The target is inosine-5'-monophosphate dehydrogenase from Streptomyces.

Target sequence: MQHRTIGDLMTRPVVHVRTDTTFKAVVATLAHNDVTAVPVVDDIGRPVGVVSEADLVRRIAQRPDPAGPTRLPEPTDRSTGENVTVEELMTTPAVCARPEWTVVEAARIMVAEGVKRLPVVDEAERLVGIVSRGDLLRVFLRRDDSQREEISRDVLVRTLGLAPADMTVEVDEGQVTIAALLDDAQLVPVVERLCLGVDGVVSVDMHVSGRGAGTGPVGTRD

Starting minibinder: MTLEEFRRMVERMTYDEAKALLQRIYAEYDRMKAEGLSKTAAGRRKLEETKIAADVLPAKRRARLQ

The two are predicted to dock like this:
């Protein structure tokens, strides 16, 4: 298991648009990719803004309602050239994250800036991913499950040879509880040390019962 | 200087020097864009220099972490 940074969580490849992308193309991009917002990048690949469904809806709400008292003008009326571009629609400036940030750092920025997602940039300020509030929240749910699976599969079964039926592993916010049938109590410190080596484990609580003969001497199993 | 010579120059820089260079040439390119000069030969050259420096910088970061 690994520490969860924004680099671990972010979506790649990142769906994005360019500043000259039209309104219709942005709508198509969001729909095709089943996303509610995308970063807008310049010709170097730096995020300059974010465009969201909310931005698009706000633009629609500013037009005359054809079913209301005034009809909308034909789509050929004036725009910045021929069509409204994302540069005119997007939220600016882009509030960005770095891959090395923690979940807490990203969450603090989302709250402070009032944003639901952050484009992620590298040291050259170029877009490398995107992370959402939902991504941050799902990490907590998946992190416990992932740690439980790594401990069960890789530490207890593969490394130490324990049968899955002889153990239970529970993980809660990095606090690991293990109930296991171990024939050799000298393995307890080994299990604890290996589990503490799993990324994000804070503590290990072992409840061990013996079942008699069957295991060999204590030692490395590599 | 050629773009390859430029790349070698940036590769010899420290991380901090390369990052400062990138910030400076970003500002130069952004000014050229604002003046409508980004598609001139000089503007296209500056864009290529910017991309080279931006490509080199992550490798320098990785080396510093060792």
């Amino acid at each position: 298991m690994q520490h969860r940074t924004i680099g671990d969580l972010m979506t790649r490849p990142v769906v994005h648009v360019r500043t000259d992308t039209t309104f219709k193309a942005v709508v198509a991009t969001l729909a095709h990719n089943d996303v509610t917002a995308v970063p807008v990048v310049d010709d170097i690949g730096r995020p300059v803004g974010v465009v969201s469904e909310a931005d698009l809806v706000r633009r629609i709400a500013q037009r005359p309602d054809p079913a209301g008292p005034t009809r909308l003008p034909e789509p050929t009326d004036r725009s910045t050239g021929e069509n409204v571009t994302v540069e005119e629609l997007m939220t600016t400036p882009a509030v960005c994250a770095r891959p090395e940030w923690t979940v807490v750092e990203a969450a603090r920025i989302m709250v402070a800036e009032g944003v639901k997602r952050l484009p992620v940039v590298d040291e050259a300020e170029r877009l490398v991913g995107i992370v959402s509030r939902g991504d941050l929240l799902r990490v907590f749910l998946r992190r416990d499950d992932s740690q439980r699976e790594e401990i069960s599969r890789d530490v207890l079964v593969r490394t130490l040879g324990l049968a899955p039926a002889d153990m239970t592993v529970e993980v809660d916010e990095g606090q690991v509880t293990i109930a296991a049938l171990l024939d050799d109590a000298q393995l307890v410190p080994v299990v604890e040390r290996l589990c503490l080596g799993v990324d994000g484990v804070v503590s290990v609580d072992m409840h061990v019962s013996g079942r008699g003969a069957g295991t060999g001497p204590v030692g490395t199993r590599d | 200087m050629t773009l390859e010579e430029f790349r070698r120059m940036v590769e010899r820089m420290t991380y901090d020097e390369a990052k400062a260079l990138l910030q400076r040439i970003y500002a130069e390119y952004d000014r050229m864009k604002a003046e409508g000069l980004s598609k001139t030969a000089a503007g296209r050259r500056k864009l290529e220099e910017t991309k080279i420096a931006a490509d080199v910088l992550p490798a320098k970061r990785r080396a510093r972490l060792q």

All the structures and effects that follow are predicted by computation, and none has been measured in the laboratory.

We begin with R61Y, in the binder's third helix, and it is predicted to improve binding. The original arginine rests against the target's E123 and forms a salt bridge with it. Tyrosine gives up the charge pairing but still lies against E123, and nearby the binder's P58 comes into contact with the target's D122. A broad ring may fit this stretch of target loop well enough to outweigh the lost salt bridge. This variant becomes the parent sequence, the one we mutate and compare against.

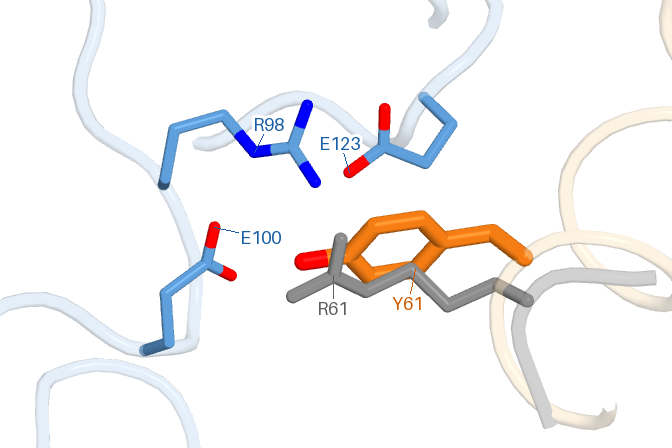
R61Y, with the old side chain in gray, the new one in orange, and target residues R98, E100 and E123 in blue. Throughout, dashed lines are the polar contacts of just the one model drawn; only those that persist from model to model count as bonds in the text.

In the second helix we try Q23Y, and predicted affinity falls sharply. The glutamine makes a hydrogen bond to the target's E125. With tyrosine in its place, the binder cannot be positioned reliably on the target, so we have no new contacts to read. A plausible explanation is that a slim, flexible amide can reach E125 where a large, rigid ring cannot fit. We keep Q23.

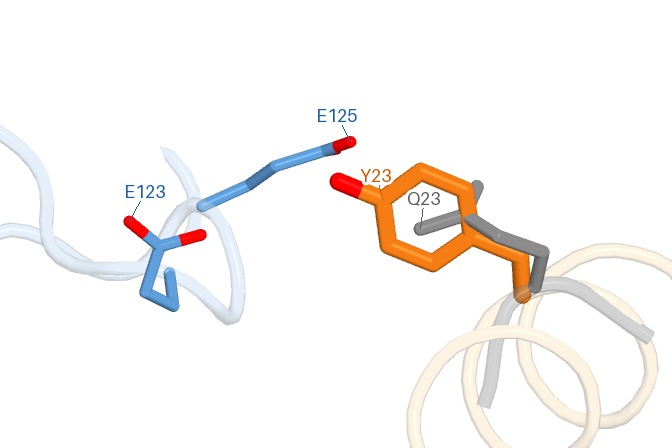
Q23Y laid onto the parent's pose, beside target residues E123 and E125.

Next comes K51R, in the third helix, which gives a large predicted loss. The lysine only grazes the target's D43 and R126. Arginine forms a hydrogen bond to the backbone of the target's E123, while the binder's T50 loses touch with the target's I44. Reaching that backbone may shift the binder into a poorer fit, although these contacts alone do not explain so large an effect. Notice that conserving a charge does not make a mutation harmless.

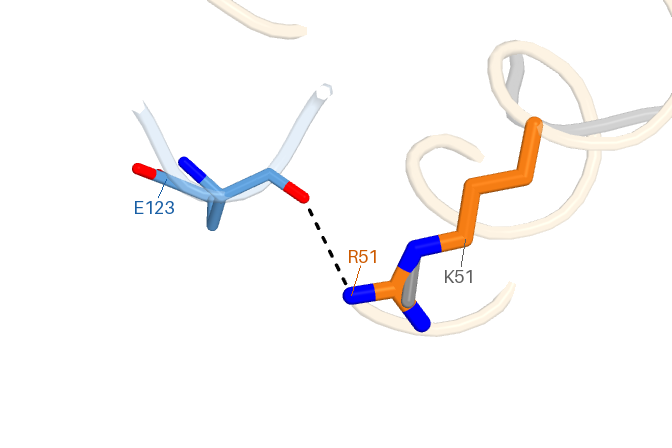
K51R and the target's E123, with the parent binder laid onto the variant's pose.

One turn earlier in that helix, L47K leaves predicted binding about the same. The leucine leans on the target's D43. Lysine touches both D43 and its neighbour I44, and adds a salt bridge to D43. Elsewhere, though, the binder's Y15 loses a hydrogen bond to the target's E123, and its T50 and P58 come away from the target's I44 and D122, respectively. The gains and losses may simply cancel, and the parent sequence keeps its leucine.

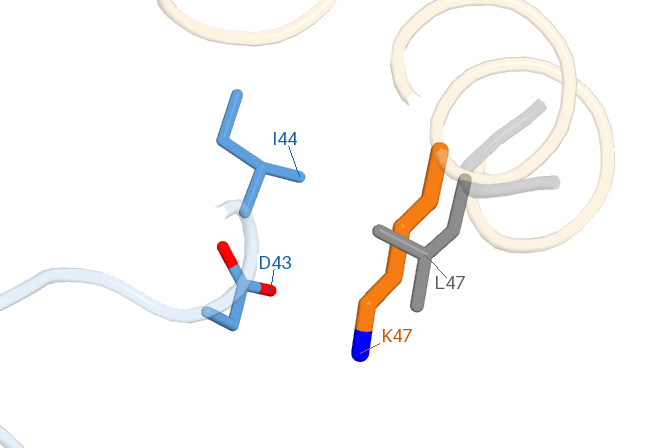
L47K next to target residues D43 and I44.

With P58Y, further along the third helix, the modelled interaction gets weaker. Proline sits against the target's D122. Tyrosine hydrogen-bonds to D122 and spreads across the target's D122, A124 and R126. New hydrogen bonds also run from the binder's Y26 to the target's R126, and from its Y61 to the backbone of the target's E123. But the binder's Q23 no longer bonds to the target's E125, and its Y29 and T50 stop packing against the target's D43 and I44. The bulky ring seems to win local contacts at the expense of the wider fit, and we set this variant aside.

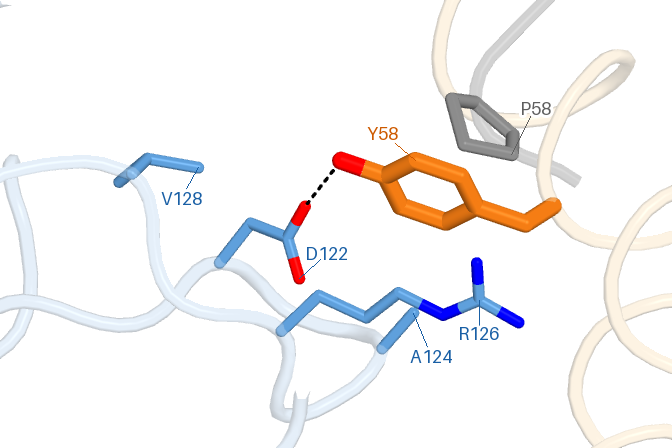
P58Y among target residues D122, A124, R126 and V128, with the parent binder laid onto the variant's pose.

Back at position 47, the mutation L47E is predicted to impair binding. Where leucine lies against the target's D43, glutamate brings a negative charge close to that acidic side chain, and the binder's Y29 also loses its packing against D43. Charge repulsion is the likely cause. It fits what we see with lysine: this position accepts a neutral or a positive side chain about equally, and does worse with a negative one. L47 stays.

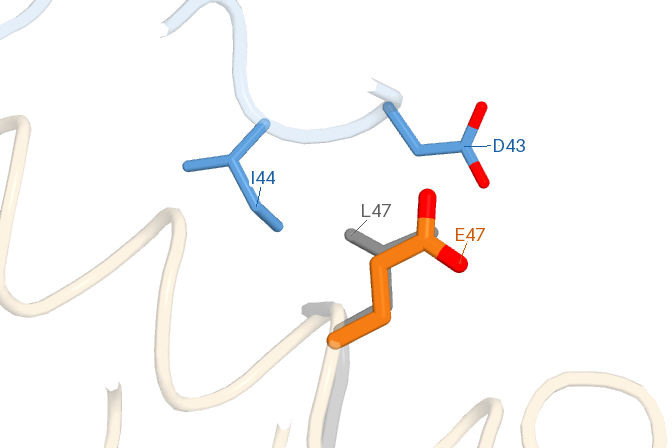
L47E alongside the target's D43 and I44.

Now take Y26F, in the second helix: predicted affinity drops steeply. In the parent sequence, the tyrosine lies against the target's I44 and R46 and hydrogen-bonds to the backbone of the target's A124. Phenylalanine lacks only the hydroxyl, yet no dependable bound arrangement emerges for this variant. We can infer that the hydroxyl matters, perhaps because it lets a single side chain span two target loops, with the ring on one and the polar tip on the other. We retain the tyrosine.

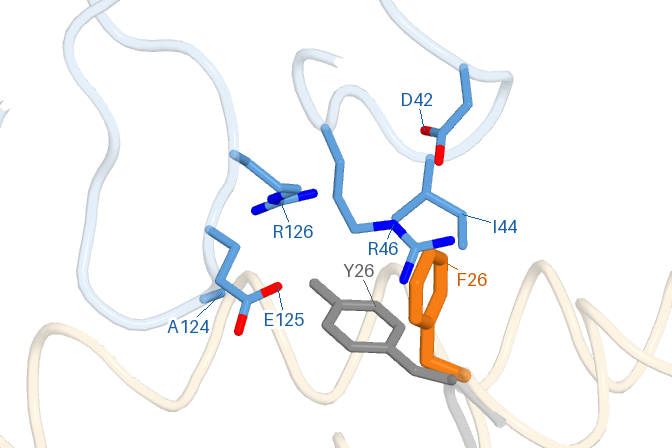
Y26F laid onto the parent's pose, with target residues including I44, R46 and A124.

For T50V, in the third helix, the modelled interaction becomes much weaker. The threonine touches the target's I44, whereas the valine variant has no well-defined placement on the target. These side chains are nearly the same size, with a methyl group replacing a hydroxyl, and you might expect the greasier one to suit an isoleucine. The contacts do not account for the result. The hydroxyl may support the binder's local structure, but that is conjecture. T50 remains.

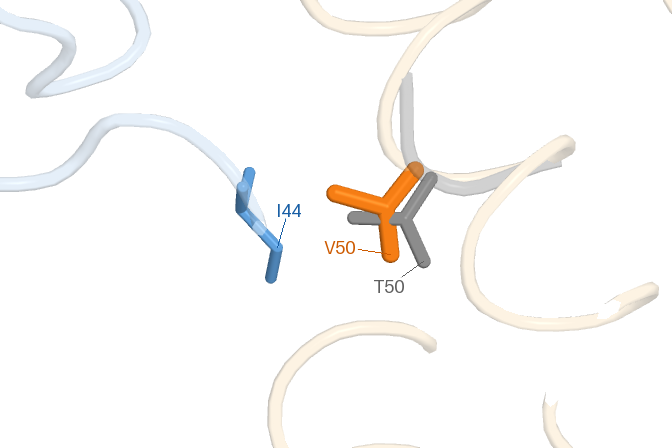
T50V superimposed on the parent's pose, near the target's I44.

We turn to I25Y, in the second helix, and predicted affinity rises. Neither the isoleucine nor the tyrosine makes a lasting contact with the target. What changes is the packing around the target's I44, which gains the binder's L47 and loses its T50. The effect is presumably indirect, perhaps through the way the binder's helices settle against each other. It also shows that losing the contact between T50 and I44 need not be costly. I25Y joins R61Y in the parent sequence.

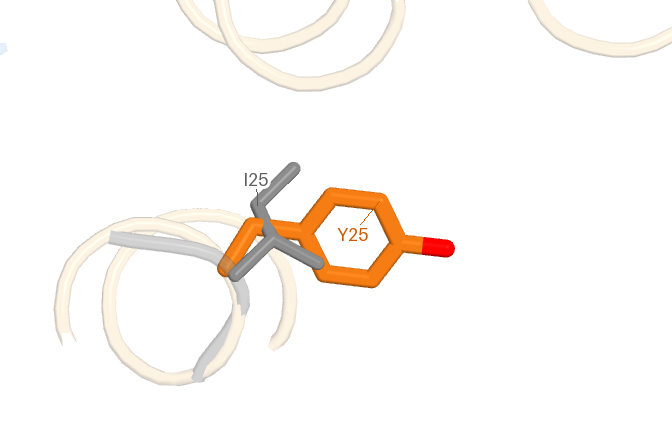
I25Y on the binder, with no target residue close enough to be drawn.

At position 58 we now try P58E, and the result is a predicted gain. In the current parent sequence, the proline only brushes the target's D122 and E123. Glutamate settles against D122 and makes a hydrogen bond to the backbone of E123, and the binder's T50 regains its contact with the target's I44. This happens even though the new side chain puts a negative charge near D122. Closer contact may outweigh the repulsion. Removing a proline from a helix could help too, but it cannot be the whole story, since tyrosine also removes it and fares worse. We carry P58E forward with R61Y and I25Y.

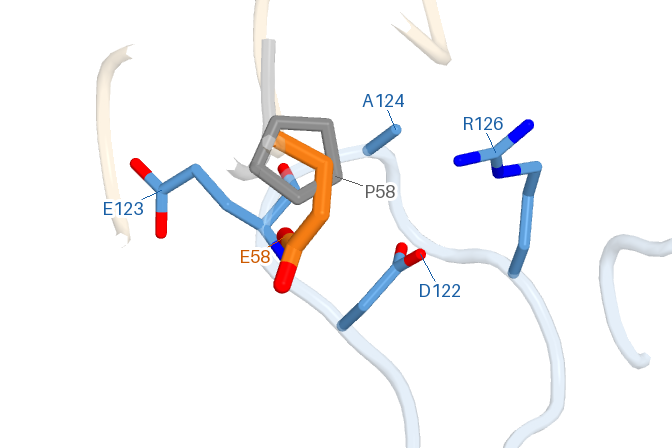
P58E beside target residues D122, E123, A124 and R126.

Returning to the second helix, Y26H lowers predicted affinity. Histidine still lies against the target's I44 and R46, but the hydrogen bond to the backbone of the target's A124 is gone, probably because the shorter side chain cannot reach. This agrees with the phenylalanine variant in suggesting that a ring alone is not enough. Why histidine suffers less than phenylalanine is unclear from the contacts. The parent sequence is unchanged.

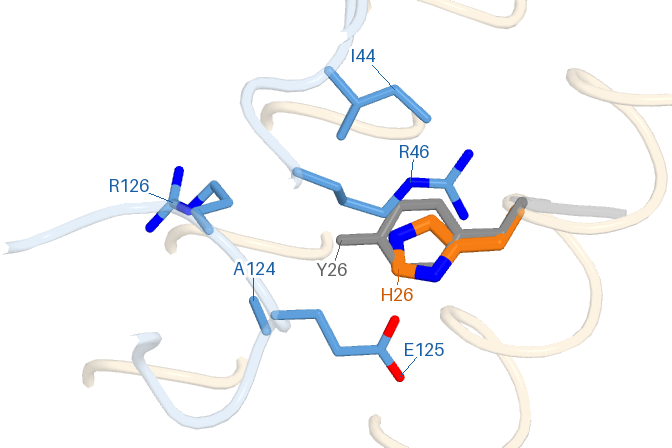
Y26H with the target's I44, R46, A124, E125 and R126.

At the same position, Y26R is predicted to impair binding severely. Arginine preserves the contact with the target's I44 and the hydrogen bond to the A124 backbone, and it even adds a salt bridge to the target's E125. However, where the tyrosine ring rests on the target's R46, we now have one positive charge near another. Taken together, the variants at position 26 suggest that the site needs both an uncharged ring against I44 and R46 and a polar group that reaches A124. Of the residues tried, only tyrosine offers both, and it stays.

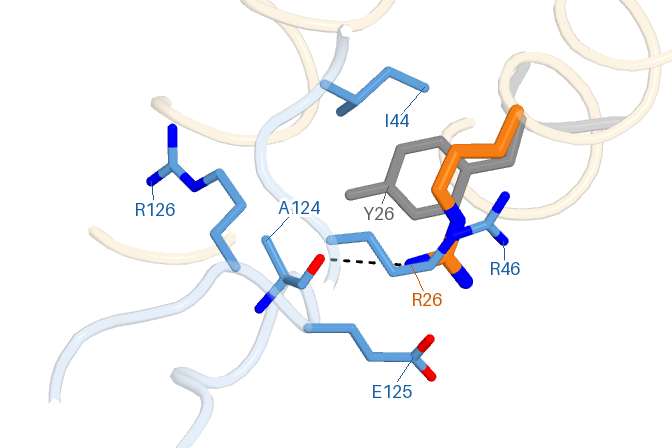
Y26R amid target residues I44, R46, A124, E125 and R126.

One turn back along the second helix, L22F brings a large predicted loss. The leucine makes a nonpolar contact with the target's small A124. With phenylalanine, the position of the binder on the target becomes too uncertain to interpret. The larger, stiffer ring probably crowds this spot, which matters all the more because the binder's Y26 bonds to the backbone of that same alanine. We keep L22.

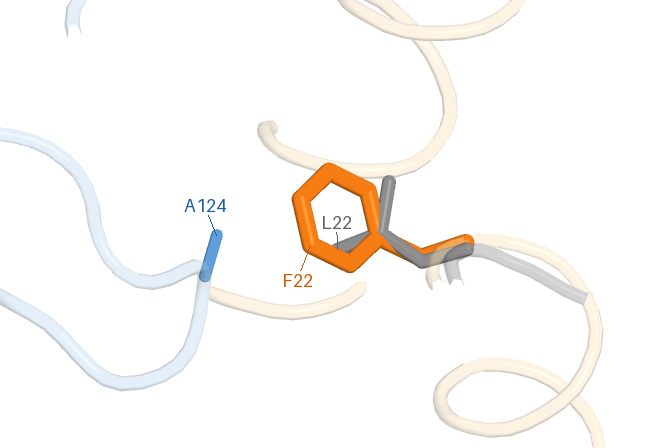
L22F laid onto the parent's pose, next to the target's A124.

With E58N, in the third helix, predicted affinity falls. Asparagine removes the like-charge pairing with the target's D122, while keeping the packing against it and the hydrogen bond to the E123 backbone. It also adds hydrogen bonds to D122 and to the backbone of the target's A124. On paper all of that looks favorable, so the contacts leave the preference for glutamate unexplained. As with tyrosine at this position, extra hydrogen bonds do not guarantee a stronger modelled interaction. E58 remains in the parent sequence.

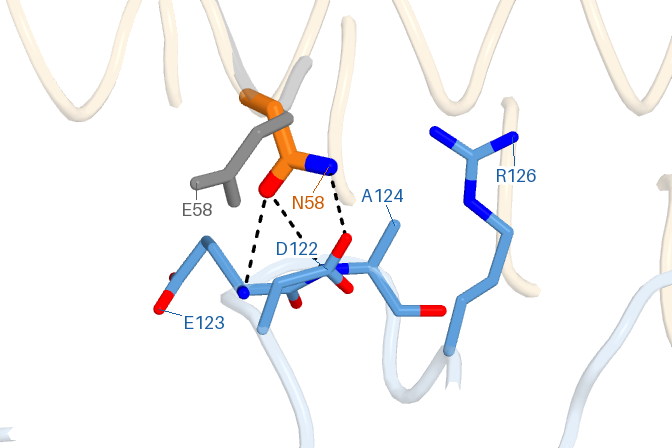
E58N near the target's D122, E123, A124 and R126.

Now consider A54R, also in the third helix, where the modelled interaction gets far weaker. Alanine's methyl group sits against the target's R126. The arginine variant yields no trustworthy complex, so the reason has to be inferred. A long, positive side chain here is likely both to crowd R126 and to repel it, and this one variant cannot separate size from charge. We keep the alanine.

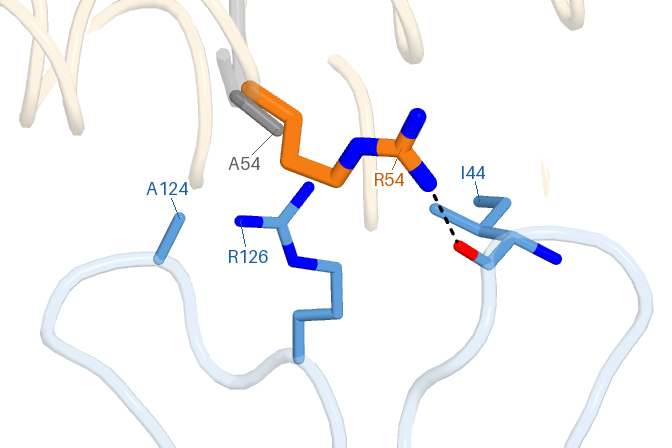
A54R with target residues I44, A124 and R126.

The best design of the series therefore carries I25Y, P58E and R61Y. Its predicted binding is far better than that of the starting minibinder, and its interface is modelled with confidence.

Its sequence is: MTLEEFRRMVERMTYDEAKALLQRYYAEYDRMKAEGLSKTAAGRRKLEETKIAADVLEAKYRARLQ

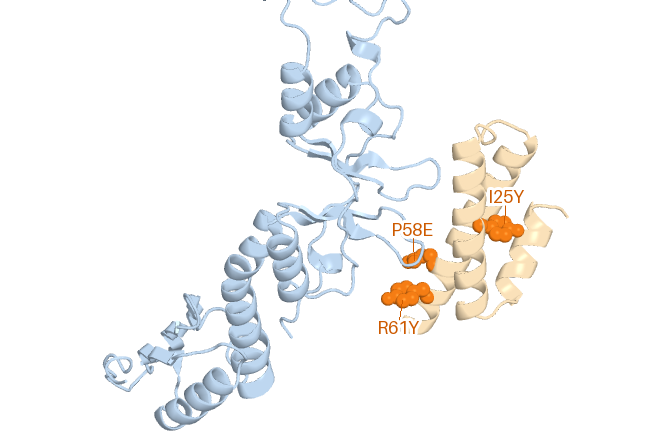
The whole final complex, with the target in pale blue, the binder in pale orange, and the side chains from I25Y, P58E and R61Y as orange spheres.

So what does this target want from a binder? The site is made of loops, rich in acidic residues but also presenting I44, A124, R46 and R126. The predictions favor a tyrosine at binder position 26, with its ring against the target's I44 and R46 and its hydroxyl at the A124 backbone. Around it they favor side chains of modest size: leucine at 22 against the target's A124, glutamine at 23 bonding to its E125, threonine at 50 beside its I44, and alanine at 54 against its R126. Position 47, next to the target's D43, takes leucine or lysine.

The predictions also favor glutamate at binder position 58, reaching the backbone of the target's E123, and tyrosine at 61, which in the final model lies against the target's E100 and E123 and hydrogen-bonds to E100. Tyrosine at 25 appears to help from outside the interface. Salt bridges link the binder's K19, D30, K33 and D55 to the target's E123, R46, D43 and R126, respectively, and the binder's Y15 and Y29 hydrogen-bond to E123 and D43. None of these positions is varied here, so their individual worth is unknown.

What the predictions disfavor is an aromatic ring at binder position 22, 23 or 58, arginine at 26, 51 or 54, and a negative charge at 47. They also warn against mutations that look mild, such as exchanging glutamate for asparagine at 58 or giving up the hydroxyl at 26 or 50.